# Design review: a nanobody against a dinitrogenase cofactor biosynthesis domain

The starting design was a nanobody (VHH) modelled against a bacterial dinitrogenase iron-molybdenum cofactor biosynthesis domain-containing protein, which it held mainly through CDR2. All structures and effects on binding described here were computed, not measured.

Target sequence: MKVIVTSTGDTLETPVDPRLGRAAKFILYDTETKEFSVIDNSASVAAAHGAGVTAGQTIADAGAEAVITGNCGPRAFQVLSAAGIKVYVGASGTVADAIEQFEEGKLQQAGDANVQGHFGLA

Starting nanobody: EVQLVESGGGLVQPGGSLTLSCAASGFTFSSNAMAWYRQAPGKKRELVAGIVREYFKKYMDSVKGRFTISRDNAKNSVYLQMNSLRAEDTAVYYCAREDEGGRFSEEDPDSWGQGTLVTVSS

Residues are numbered sequentially along each chain, without an antibody numbering scheme.

The backbone of binder K57 hydrogen-bonded to that of target strand residues K34 and F36, while binder V52, F56, K58 and F104 gathered around F36. Binder R53 reached into an acidic patch, and Y55 met the target helix. Binder Y59 and framework residue K64 engaged target E35.

## Trial 1: Y55→I and F56→I

Isoleucine replaced two CDR2 aromatics: Y55, which hydrogen-bonded to target E100, and F56, which nestled among target L12, Y29, F36, A96 and I99. Once these mutations were made, the predicted interaction was severely undermined.

No reliable binding pose emerged. Isoleucine is hydrophobic but may not have filled the space left by the phenyl ring, and the change at position 55 could also have contributed.

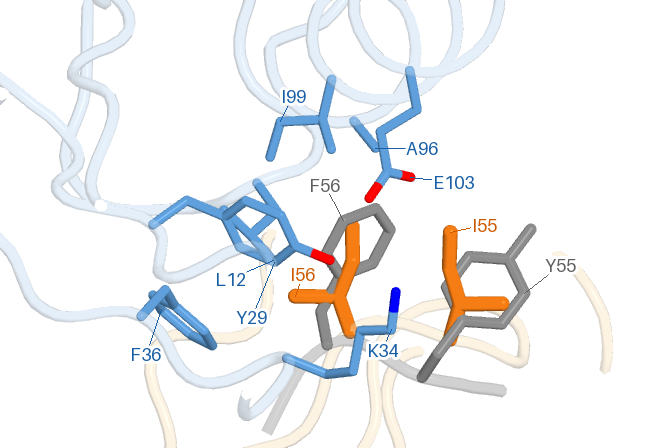
Binder Y55→I and F56→I, with old side chains in gray, new ones in orange and target residues, including L12, Y29, F36 and I99, in blue. In every panel, a dashed line is a polar contact in that particular model; some don't hold up in repeat predictions, and the text doesn't count them.

## Trial 2: R53→Y and Y59→H

Binder R53 formed salt bridges with target E13, D97 and E100, hydrogen-bonded to T94 and lay against A96. Binder Y59 rested on target E35. Our model suggested that R53→Y with Y59→H greatly hindered recognition of the target.

The variant could not be placed with confidence. Neutral tyrosine cannot balance a cluster of carboxylates, which probably mattered, although the histidine's effect was not separated.

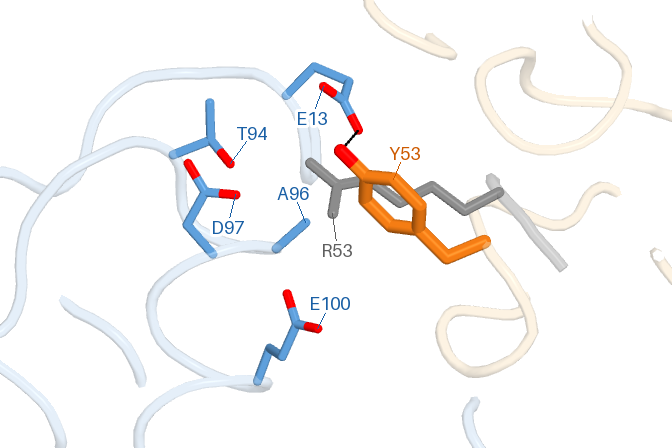
Binder R53→Y beside target E13, T94, A96, D97 and E100.

## Trial 3: R53→N and K58→M

The binder arginine in the acidic patch became asparagine, and K58, which leaned on target F36, became methionine. When both were introduced into the baseline, predicted binding was much weakened.

The resulting complex was uncertain. Methionine can mimic lysine's aliphatic stem, so the short, uncharged asparagine seemed the likelier cause.

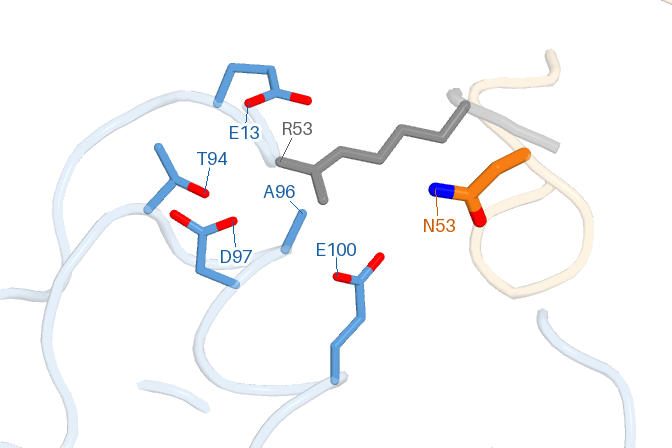
Binder R53→N, overlaid on the baseline pose, near target E13, D97 and E100.

## Trial 4: F56→D and G102→A

Binder F56 occupied the hydrophobic patch between target strand and helix, whereas G102 in CDR3 only grazed target T11. Once they became aspartate and alanine, respectively, the modelled interaction deteriorated sharply.

No dependable pose was found. Burying a carboxylate among nonpolar side chains is costly and could explain the result, though alanine may also have constrained CDR3.

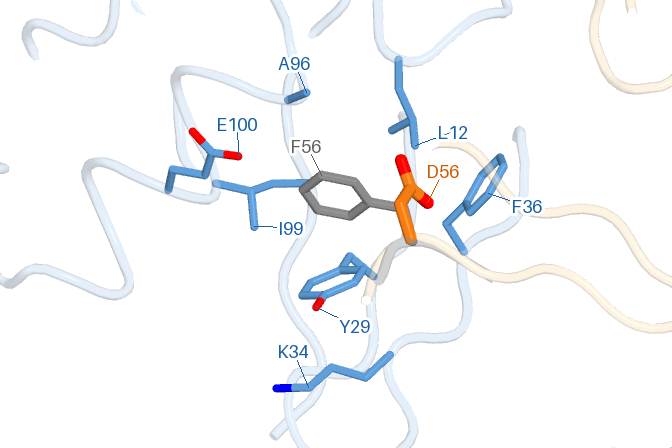
Binder F56→D, superimposed on the baseline pose, among target L12, Y29, F36, A96 and I99.

## Trial 5: G101→Y and G102→N

Both mutations fell in CDR3, where G101 brushed target T11, L12 and E13, and G102 skimmed T11. The model indicated that this pair strongly impaired recognition.

The binder's placement became unclear. Despite their faint contacts, the glycines may have supplied clearance or backbone flexibility that larger residues could not.

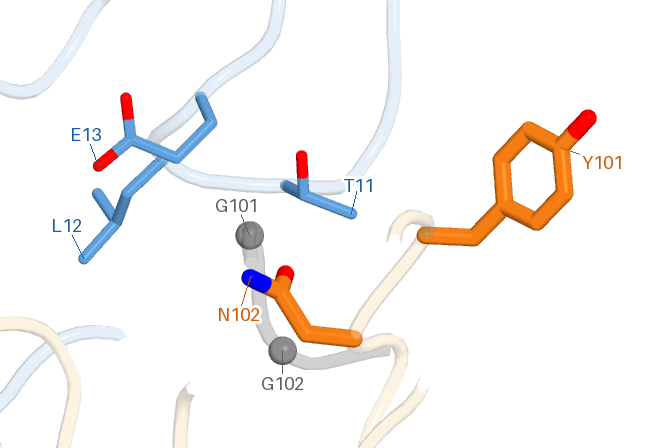
Binder G101→Y and G102→N, laid over the baseline pose, beside target T11, L12 and E13.

## Trial 6: E100→R and G101→S

The binder's own E100, in marginal contact with target E13, became arginine, while G101, beside the same target loop, became serine. When these entered the baseline, computed binding was weakened.

Arginine might have complemented target E13, but no trustworthy pose supported that pairing. A disturbed CDR3 conformation was one possible explanation.

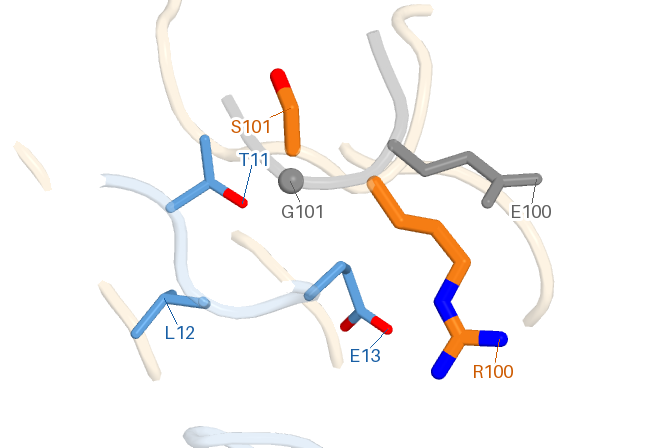
Binder E100→R and G101→S near target T11, L12 and E13.

## Trial 7: Y55→V and G101→T

Beta-branched residues replaced binder Y55, the hydrogen-bond partner of target E100, and binder G101, which lightly touched target T11 through E13. Once both were in place, the predicted interaction was undermined.

The model gave no firm arrangement for the complex. Valine lacks tyrosine's hydroxyl and threonine restricts the backbone, so either could have been responsible.

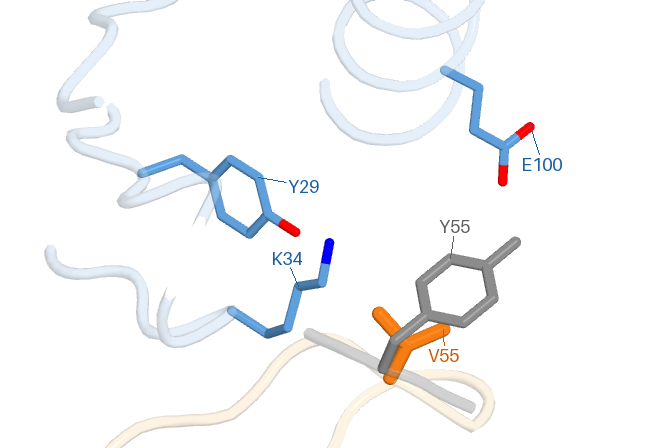
Binder Y55→V with target Y29, K34 and E100.

## Trial 8: Y55→K and K57→L

Binder Y55, hydrogen-bonded to target E100, became lysine, and K57, paired through its backbone with target K34 and F36, became leucine. Our model suggested that the pair enhanced recognition, and both mutations were carried into a new baseline.

Binder K55 traded the hydrogen bond for a salt bridge with target E103. L57 kept the backbone pairing and added packing against target K34 and E35. Positive charge plausibly suited the acidic helix better than a site beside target K34, but neither mutation was tested alone.

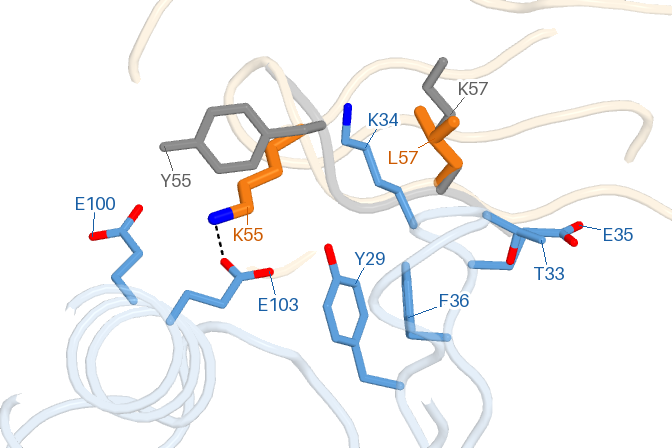
Binder Y55→K and K57→L with target K34, E35, F36, E100 and E103.

## Trial 9: R53→S and L57→Y

Serine replaced binder R53 in the acidic patch, and tyrosine replaced the new L57 along target K34 through F36. When these were introduced into the baseline, expected binding fell steeply.

No convincing pose remained. Serine has neither arginine's reach nor its charge, which likely hurt, and the bulkier tyrosine may have added to the loss.

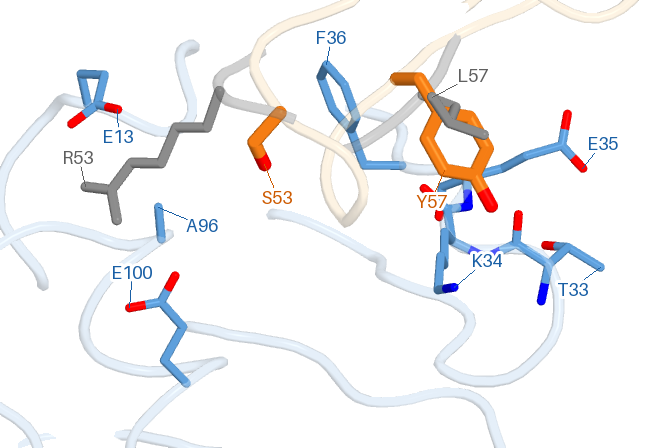
Binder R53→S and L57→Y, overlaid on the baseline pose, with target E13, K34, F36 and E100.

## Trial 10: Y59→F and D99→P

Binder Y59, which lay against target E35, lost its hydroxyl, and CDR3 residue D99, which had no persistent target contact, became proline. Once these mutations were made, the predicted interaction was greatly strengthened, and both joined the baseline.

F59 still rested on target E35. Elsewhere, binder R103 gained packing against target T11, while L57 lost its contact with E35. These modest shifts did not fully explain the gain. Proline may have steadied CDR3 in a favorable shape, but its share could not be isolated.

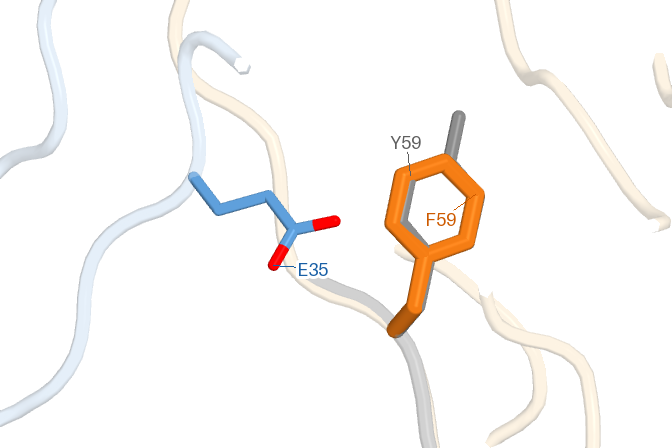
Binder Y59→F beside target E35.

## Trial 11: F56→S and K58→R

Binder F56, seated in the hydrophobic patch, became serine, and K58, against target F36, became arginine. The model suggested that recognition was badly hindered relative to the updated baseline.

The binding geometry was unresolved. Arginine preserved the charge at position 58, so removal of the phenyl ring was the more plausible cause.

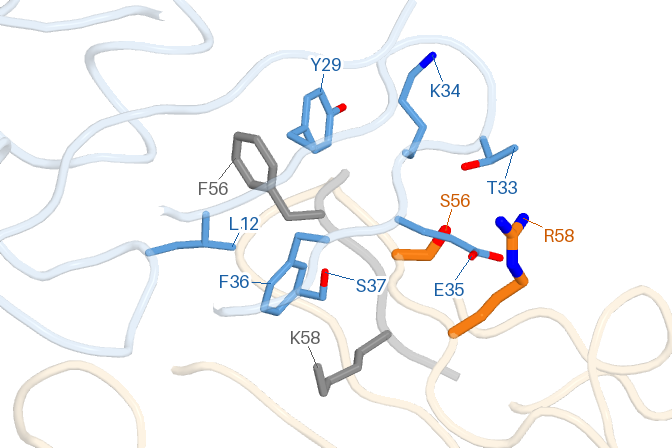
Binder F56→S and K58→R, superimposed on the baseline pose, near target L12, Y29 and T33 through S37.

## Trial 12: L57→F and E100→Y

Aromatics replaced binder L57, which paired with the target strand and touched K34, and binder E100, which in this baseline made a backbone hydrogen bond to target T11. When both were introduced, predicted binding was weakened.

F57 and Y100 retained those interactions, so the contacts did not explain the decline. The larger rings found no additional partners.

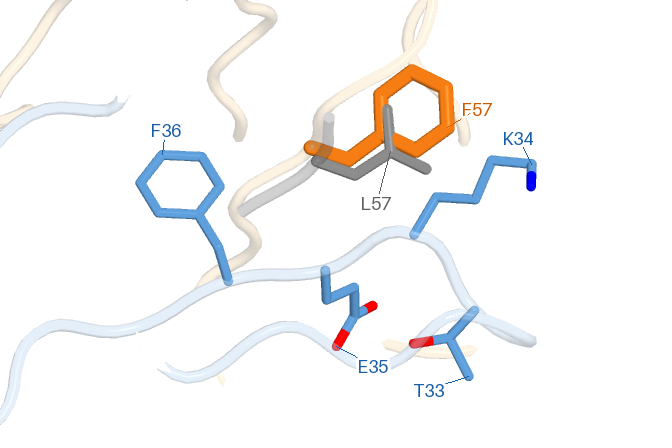
Binder L57→F alongside target T33, K34, E35 and F36.

## Trial 13: R53→Y and E100→R

Tyrosine again replaced the binder's salt-bridging R53, this time with arginine at binder E100, whose backbone bonded to target T11. Once the pair was installed, the computed interaction was heavily undermined.

Y53 hydrogen-bonded to and lay against target E13, but the salt bridges and the contacts with T94 and A96 were gone. Binder R100 only grazed T11. A positive charge in CDR3 apparently could not stand in for one inside the acidic patch.

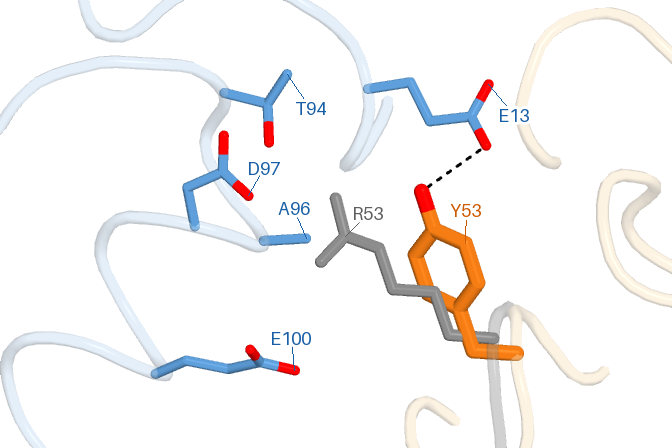
Binder R53→Y with target E13, T94, A96, D97 and E100.

## Trial 14: K55→L and G102→Q

Binder K55, salt-bridged to target E103, became leucine, and G102, in glancing contact with target D10 and T11, became glutamine. Our model suggested that these mutations greatly hindered recognition.

L55 made a backbone hydrogen bond to target Y29 and touched K34, but the salt bridge disappeared. Q102 scarcely reached target T11, and binder R103 lost its packing there. Both the missing charge and a shifted CDR3 may have contributed.

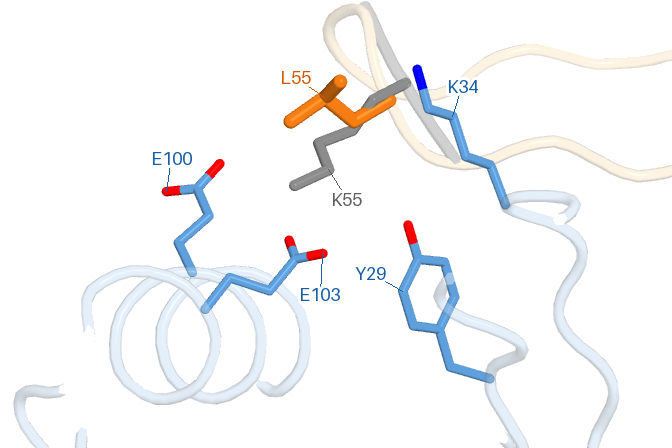
Binder K55→L near target Y29, K34, E100 and E103.

## Trial 15: R53→H and R103→I

Two binder arginines were replaced: R53 in the acidic patch, and R103, which lay against target D10 and T11 and formed a salt bridge with D10. When histidine and isoleucine took their places, predicted binding was far weaker.

No credible pose was obtained. Histidine is mostly neutral at physiological pH and isoleucine is nonpolar, so charge pairing probably suffered at both sites.

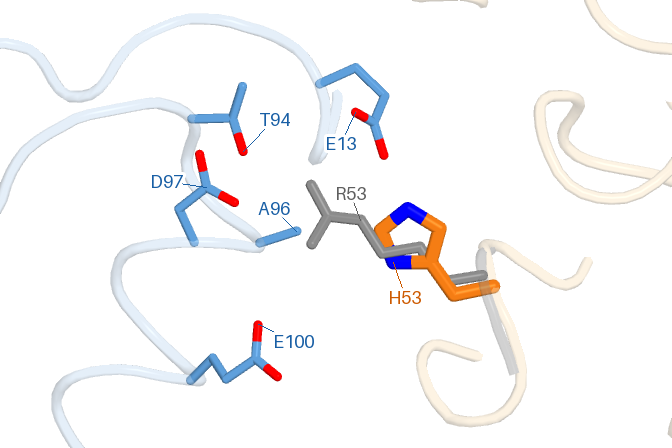
Binder R53→H beside target E13, D97 and E100.

## The final design and what the target favored

The best design came from trial 10 and carried Y55→K, K57→L, Y59→F and D99→P. Its predicted binding was far better than that of the start, and its interface was modelled with confidence.

Final nanobody: EVQLVESGGGLVQPGGSLTLSCAASGFTFSSNAMAWYRQAPGKKRELVAGIVREKFLKFMDSVKGRFTISRDNAKNSVYLQMNSLRAEDTAVYYCAREPEGGRFSEEDPDSWGQGTLVTVSS

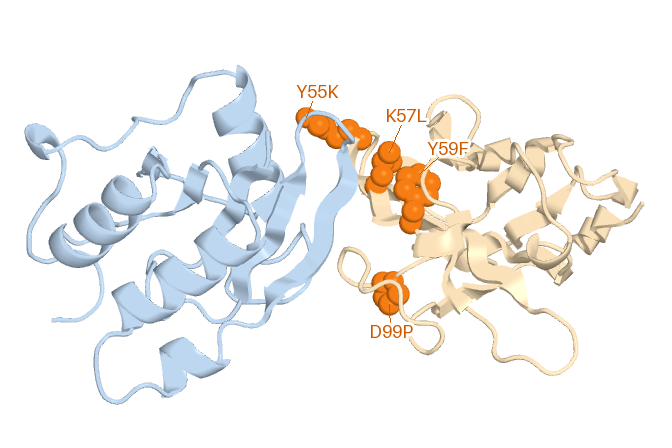
The whole final complex, with the target pale blue, the binder pale orange and side chains that differ from the start as orange spheres.

Because mutations always came in pairs, preferences at single positions remained inferences. The predictions favored a CDR2 anchored by arginine at 53, facing target E13, D97 and E100, and phenylalanine at 56, in the hydrophobic patch around target F36. They also favored lysine at 55, reaching target E103, together with leucine at 57, whose backbone paired with the target strand. Phenylalanine at 59, against target E35, fared well alongside proline at 99.

Binder R103 and K64 supplied further positive charge opposite target D10 and E35, respectively, while V52, K58 and F104 covered target F36. Of these, V52, K64 and F104 were never varied.

The predictions disfavored every variant that replaced binder R53 or F56, put an aliphatic residue at 55 or an aromatic at 57, or altered the CDR3 stretch from E100 to G102. Overall, they favored long cationic side chains at the acidic sites, an aromatic ring in the hydrophobic patch, and glycines where CDR3 passed the target loop.